The target is a UPF0033 domain-containing protein from Metallosphaera.

Target sequence: MLFMELDLTGLCCAVPQLTLYSALKKLKPGMEIRIITDDKVVLERDIIPLLSTNDMDYSVKQDQDNFVVTAFKRY

Starting minibinder sequence: DPDEIFRSMSDDEKKNFYLNMKEDFDNLERSIRSKGALTPELRKLIDKFRKIVDEVDEDEVIDVEVLRRLFFILVRITALYRAFLQ

The predicted pose of the binder on its target:
Amino acid sequence: MLFMELDLTGLCCAVPQLTLYSALKKLKPGMEIRIITDDKVVLERDIIPLLSTNDMDYSVKQDQDNFVVTAFKRY
Amino acid sequence: DPDEIFRSMSDDEKKNFYLNMKEDFDNLERSIRSKGALTPELRKLIDKFRKIVDEVDEDEVIDVEVLRRLFFILVRITALYRAFLQ
Repeated sequence: MLFMELDLTGLCCAVPQLTLYSALKKLKPGMEIRIITDDKVVLERDIIPLLSTNDMDYSVKQDQDNFVVTAFKRY
Repeated sequence: DPDEIFRSMSDDEKKNFYLNMKEDFDNLERSIRSKGALTPELRKLIDKFRKIVDEVDEDEVIDVEVLRRLFFILVRITALYRAFLQ
């Protein structure tokens, strides 16, 4: 299975950003990452910019109170 | 290990992370004060965070040691505040 899941719900401050940064360093080409947050600020400030900096394709889906981001590393 | 992660960051990534921690700190302090949760221990940590920030030159590269110190203070403030709210 070529995917990783990262639950960032309930985390505060700089913890979500640091956690995601570390996970993306481990992500290999062809792997998918699924990122979950309940905080729109974490989504927009921490998640999306970091995915863009890493040149990843991503989609965002809202599931009730959660945002679910699916991202893929092409190469 | 936060130190390993911070060392892997570019100069721009370090600055962005530093600025995000400052923003998180300001929001956290505001919340603590609004709840009347400013205990002596929290006040000490808040003052320590501010002292470190006052020493930072934002026109220069942010030192890994500064990022590490601010990060752990912020985590400790958060843990104490959450304990107060329970």

Nothing here is measured: all structures and outcomes are computed predictions.

## Step 1: Positions 16 and 20

Relative to the starting design, our first parent, Asn16Ser + Asn20Asp is predicted to disfavor complex formation. In the parent, Asn16 grazes target Gln17, while Asn20 hydrogen-bonds to it and rests against target Arg45. The variant cannot be placed reliably. Aspartate lacks asparagine's hydrogen-bond donor, which may matter, but either swap could be responsible.

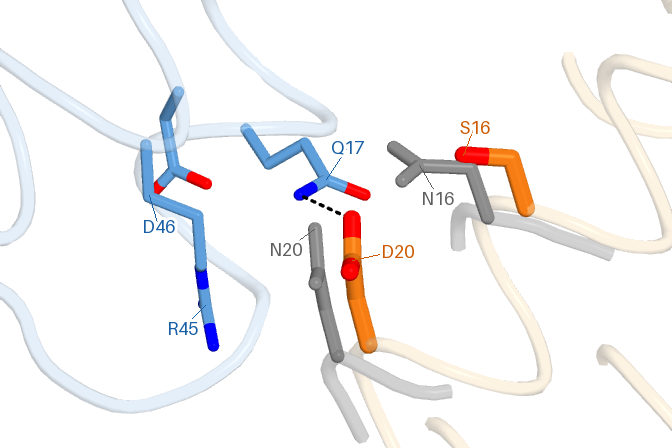
Asn20Asp and Asn16Ser near target Gln17, Arg45 and Asp46, with old side chains gray, new ones orange and target residues blue. The close-ups each come from a single predicted structure, whose polar contacts are dashed; the description keeps to bonds found in a majority of the models.

## Step 2: Positions 2, 5 and 25

Pro2Ile + Ile5Asp + Phe25Ala has a favorable predicted effect on binding. In the binder's first helix, Ile2 packs against target Leu18, which proline only brushed. Asp5 gives up that leucine but stays against target Tyr21 and Ser22, adding a hydrogen bond to Ser22 and a salt bridge to target Lys25. A carboxylate seems to suit this polar patch. Binder position 25 makes no lasting contact.

Elsewhere, binder Ser8 gains hydrogen bonds to target Tyr21 and Lys25, and binder Leu28 meets target Cys13, while binder Glu13 and Thr78 loosen their contacts. All three swaps enter the new parent, with no way to divide the credit.

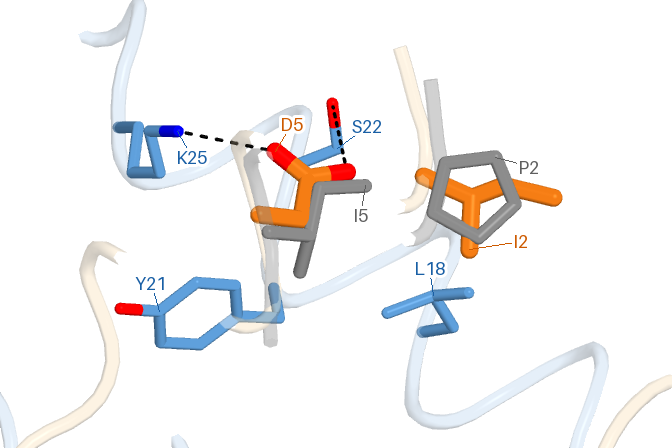
Ile5Asp and Pro2Ile beside target Leu18, Tyr21, Ser22 and Lys25.

## Step 3: Positions 24 and 28

Variant Asp24Trp + Leu28Phe is modelled as a severely compromised binder, with no dependable placement. The parent's Asp24, in helix 2, does three jobs: it touches target Cys13, hydrogen-bonds to the backbone of target Ala14 and pairs with target Arg45. Tryptophan cannot replace a carboxylate, and two new rings may crowd Cys13.

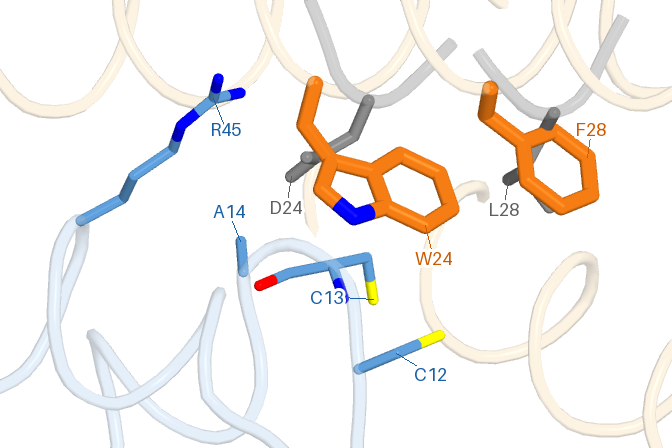
Asp24Trp and Leu28Phe near target Cys12, Cys13, Ala14 and Arg45.

## Step 4: Positions 9, 24 and 71

Against the parent, Met9Gln + Asp24Arg + Phe71Met is predicted to strongly disfavor association. The new pose is uncertain, but Arg24 would plausibly repel target Arg45. The other swaps alter hydrophobic contacts: Met9 lay against target Tyr21, and Phe71 covered target Ala14, Val15 and Leu18.

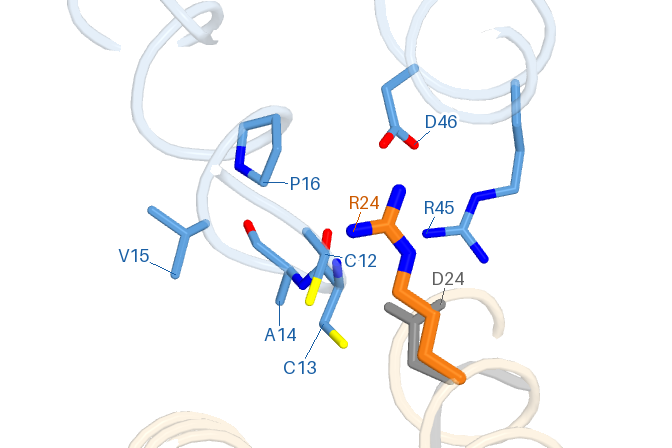
Asp24Arg laid onto the parent's pose, near target Cys13, Ala14, Arg45 and Asp46.

## Step 5: Positions 9, 13 and 71

For Met9Phe + Glu13Ala + Phe71Tyr, the computed effect is unfavorable. Phe9 reaches target Leu18 but loses the backbone hydrogen bond to target Tyr21, and binder Asp5 loses its bond to target Ser22. Ala13 sheds only faint contacts. Tyr71 keeps phenylalanine's partners, though its hydroxyl may be poorly suited to that nonpolar patch.

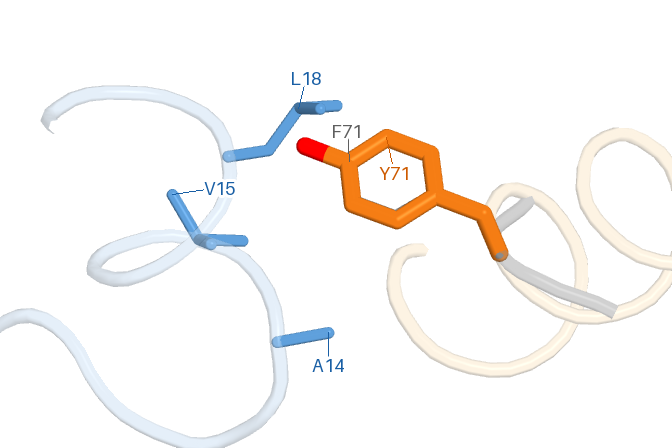
Phe71Tyr against target Ala14, Val15 and Leu18.

## Step 6: Positions 47 and 74

Variant Asp47Asn + Leu74Ile behaves as an improved binder in the prediction. Position 47, in helix 3, has no stable target contact. In helix 4, Leu74 packed against target Cys13, whereas Ile74 merely skims target Cys13 and Ala14. These contacts do not explain the gain. Both swaps are carried forward.

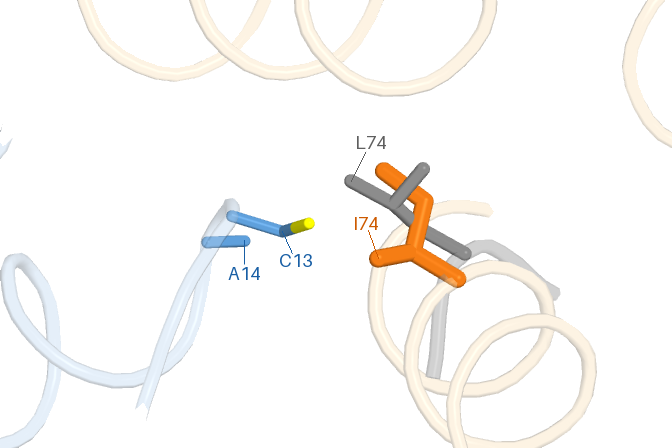
Leu74Ile near target Cys13 and Ala14.

## Step 7: Positions 5, 65 and 78

Relative to the parent, Asp5Thr + Glu65Lys + Thr78Val seems to leave predicted complex formation about unchanged. Thr5 trades the polar links to target Ser22 and Lys25 for contact with target Leu18. Val78 settles against target Cys12, and Lys65 stays out of the interface. Losses and gains may cancel, and the parent stays.

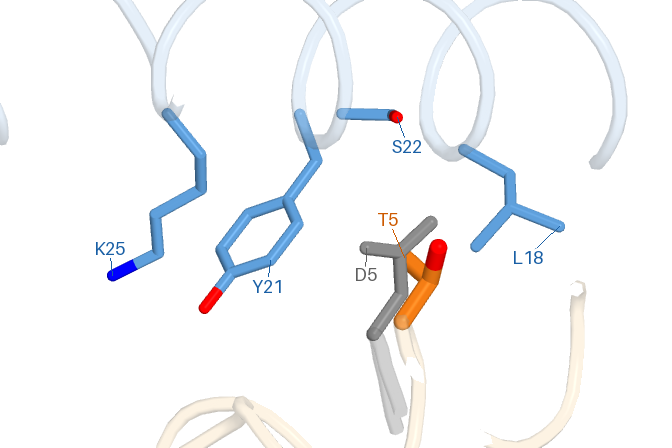
Asp5Thr beside target Leu18, Tyr21, Ser22 and Lys25.

## Step 8: Positions 4, 26 and 78

The predicted effect of Glu4Asp + Asp26Arg + Thr78Val is favorable. Position 4 still only grazes target Lys25, and position 26 engages no target residue. Val78 replaces threonine's hydroxyl with a methyl and packs against target Cys12 and Cys13. A better match to these fairly nonpolar side chains is a plausible cause, though this swap is never tested alone. All three join the parent.

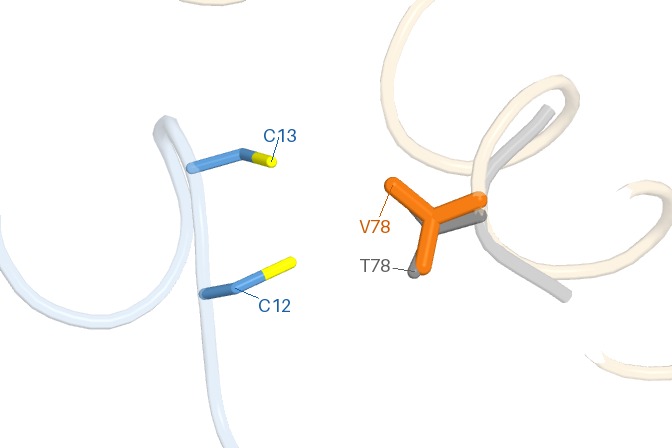
Thr78Val against target Cys12 and Cys13.

## Step 9: Positions 5, 28 and 50

Variant Asp5Ile + Leu28Ala + Arg50Gln is modelled as a much poorer binder. Ile5 cannot keep the polar bonds to target Ser22 and Lys25, and the shorter Ala28 leaves target Cys13. Binder Ser8 and Met9 each lose a hydrogen bond to target Tyr21, although binder Glu13 gains one. Position 50 lies outside the interface.

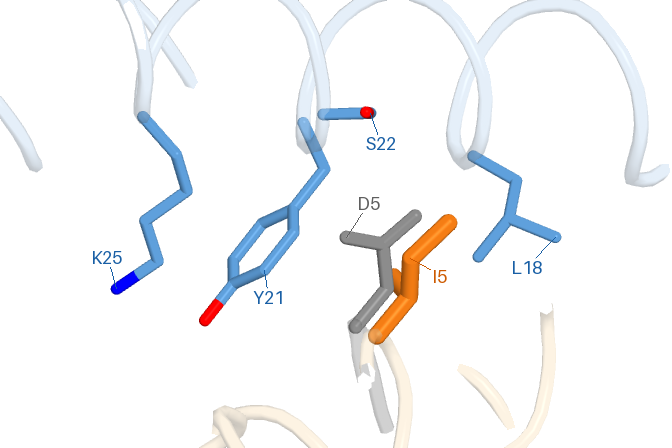
Asp5Ile beside target Leu18, Tyr21, Ser22 and Lys25.

## Step 10: Positions 1 and 72

Compared with the parent, Asp1Ser + Phe72Leu is expected to leave association essentially unaffected. Consistent with that, neither position holds a target contact before or after. The swaps are not kept.

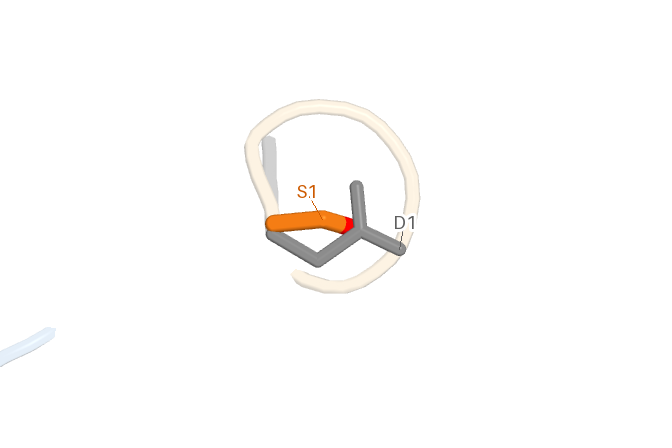
Asp1Ser, with no target residue close enough to draw.

## Step 11: Positions 5, 71 and 74

Asp5Leu + Phe71Trp + Ile74Val has a strongly unfavorable computed effect. Packing largely survives: Leu5 lies along target Leu18, Tyr21 and Ser22, Trp71 keeps phenylalanine's partners, and Val74 brushes target Cys13. Yet Asp5's polar bonds disappear, as do hydrogen bonds from binder Ser8, Met9 and Asn20 to target Lys25, Tyr21 and Arg45, respectively. The larger ring might also nudge the binder out of position.

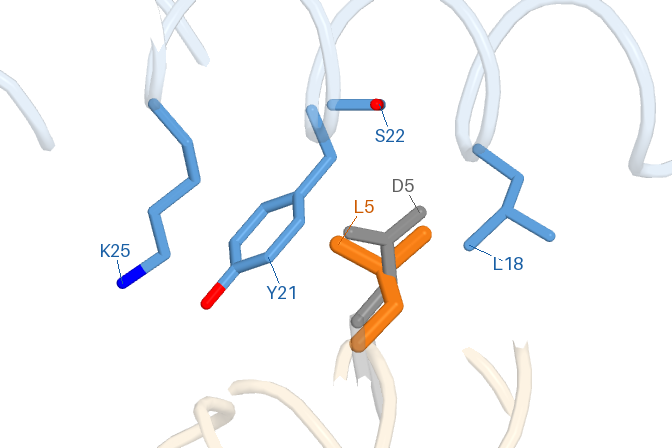
Asp5Leu beside target Leu18, Tyr21, Ser22 and Lys25.

## Step 12: Positions 6, 8 and 23

Variant Phe6Ala + Ser8Glu + Glu23Leu is predicted to be a far weaker binder. Ala6 no longer reaches target Leu18, and Leu23 forfeits a salt bridge to target Arg45. Glu8 forms one with target Lys25 but drops serine's hydrogen bonds to target Tyr21. The new charge pair apparently cannot repay these losses.

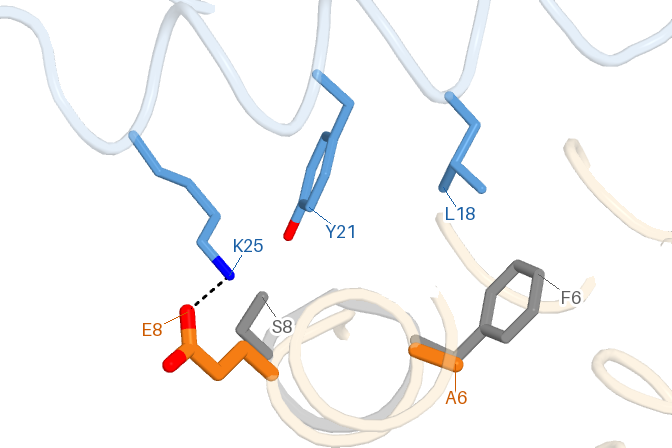
Ser8Glu and Phe6Ala near target Leu18, Tyr21 and Lys25.

## Step 13: Positions 2, 5 and 24

Relative to the parent, Ile2Met + Asp5Met + Asp24Trp sharply disfavors the modelled complex, and no trustworthy pose emerges. Besides changing a contact with target Leu18, the swaps remove carboxylates that paired with target Lys25 and Arg45, probably undermining both polar patches at once.

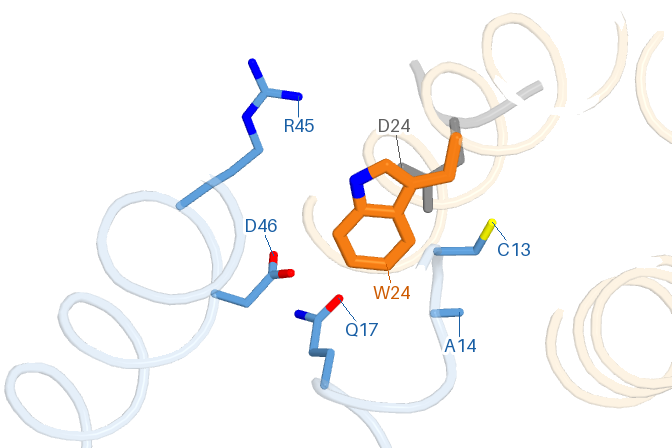
Asp24Trp near target Cys13, Ala14, Gln17 and Arg45.

## Step 14: Positions 23 and 24

For Glu23Asp + Asp24Lys, the predicted effect is highly unfavorable, and placement is again uncertain. Both parent residues pair with target Arg45. Asp23 keeps the charge with less reach, while Lys24 reverses it. Every replacement of Asp24 so far accompanies a large loss, suggesting an anchor, although each comes with other swaps.

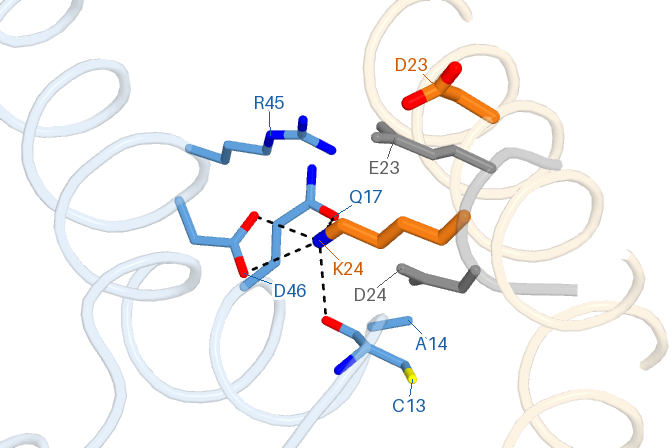
Asp24Lys and Glu23Asp near target Cys13, Ala14, Gln17 and Arg45.

## Step 15: Positions 5, 23 and 78

Variant Asp5Thr + Glu23Trp + Val78Glu behaves as a badly compromised binder in the prediction. Thr5 again loses its polar links, and binder Ser8 and Met9 lose hydrogen bonds too. Trp23 only grazes target Arg45, and Glu78 sets a charge against target Cys12 and Cys13. Since Thr5 is tolerated in step 7, suspicion falls more on the other two swaps.

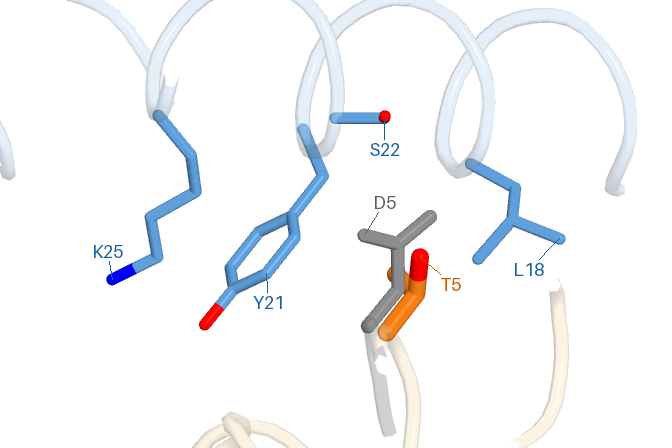
Asp5Thr near target Leu18, Tyr21, Ser22 and Lys25.

## Step 16: Positions 5, 25 and 74

Against the parent, Asp5Ile + Ala25Phe + Ile74Leu is computed to strongly disfavor complex formation. All three restore starting residues. Ile5 regains target Leu18, Leu74 rests on target Cys13, and Phe25 stays off the target. Binder positions 5, 8 and 9 lose polar bonds around target Tyr21, Ser22 and Lys25, which the added packing seemingly fails to offset.

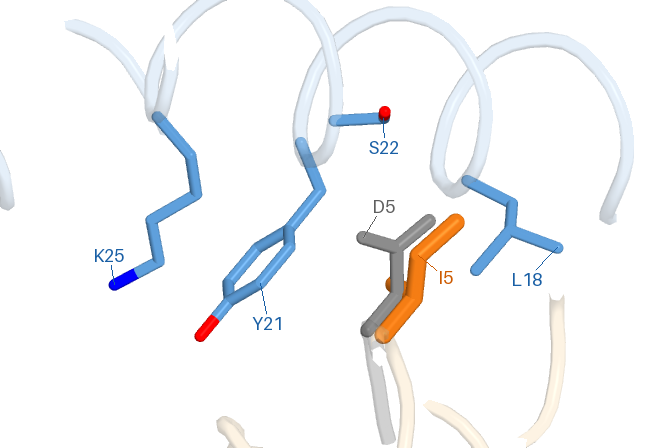
Asp5Ile near target Leu18, Tyr21, Ser22 and Lys25.

## Step 17: Positions 4, 25 and 72

The predicted effect of Asp4Glu + Ala25Leu + Phe72Ile is roughly neutral. Either acid at position 4 just brushes target Lys25, and the other two positions make no lasting contact. The parent is retained.

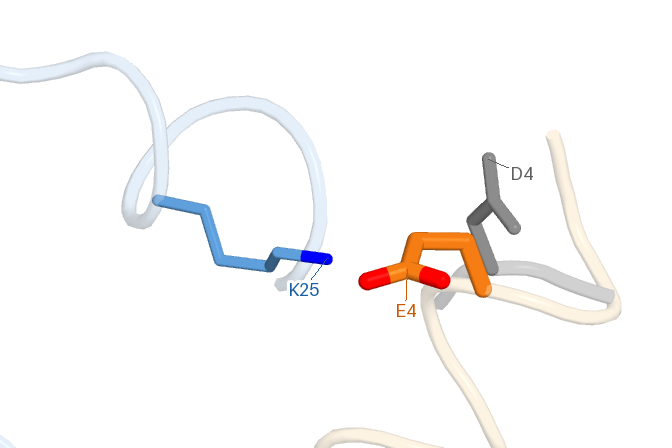
Asp4Glu near target Lys25.

## What the target asks of a binder

The best design comes from step 8 and is predicted to bind far better than the start, with a confidently modelled interface. It carries Pro2Ile + Glu4Asp + Ile5Asp + Phe25Ala + Asp26Arg + Asp47Asn + Leu74Ile + Thr78Val.

Final sequence: DIDDDFRSMSDDEKKNFYLNMKEDARNLERSIRSKGALTPELRKLINKFRKIVDEVDEDEVIDVEVLRRLFFIIVRIVALYRAFLQ

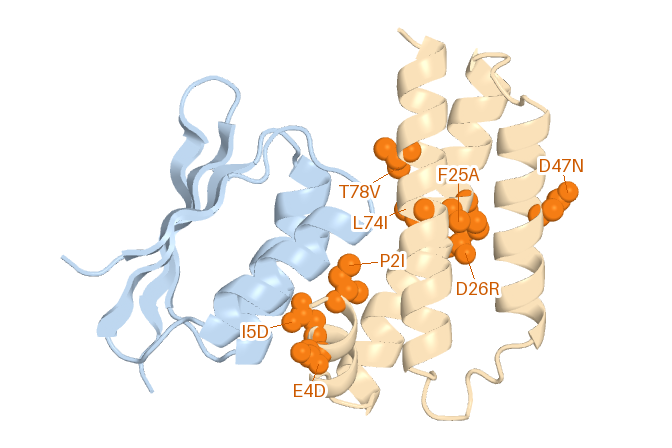
The final complex, with the target pale blue, the binder pale orange and side chains that differ from the start as orange spheres.

The predictions favor a hydrophobic center. Binder Ile2, Phe6, Phe17, Met21 and Phe71 together cover target Ala14, Val15 and Leu18, while binder Leu28 and Val78 provide aliphatic cover for the Cys12 and Cys13 region of the target.

Around this center, they favor matched polar groups. Acidic Glu23 and Asp24 on the binder face target Arg45, the amide of binder Asn20 bonds to target Gln17, and binder Arg82 reaches the backbone of target Gly10. Binder Asp5, the small hydroxyl-bearing Ser8 and the Met9 backbone engage target Tyr21, Ser22 and Lys25.

Because the swaps come in groups, single-position lessons remain inferences. Still, the predictions argue against bulky or positive residues at binder position 24, hydrophobic replacements for the acids at 5 and 23, a negative charge at 78, larger rings at 71, and trimming 6 or 28 to alanine.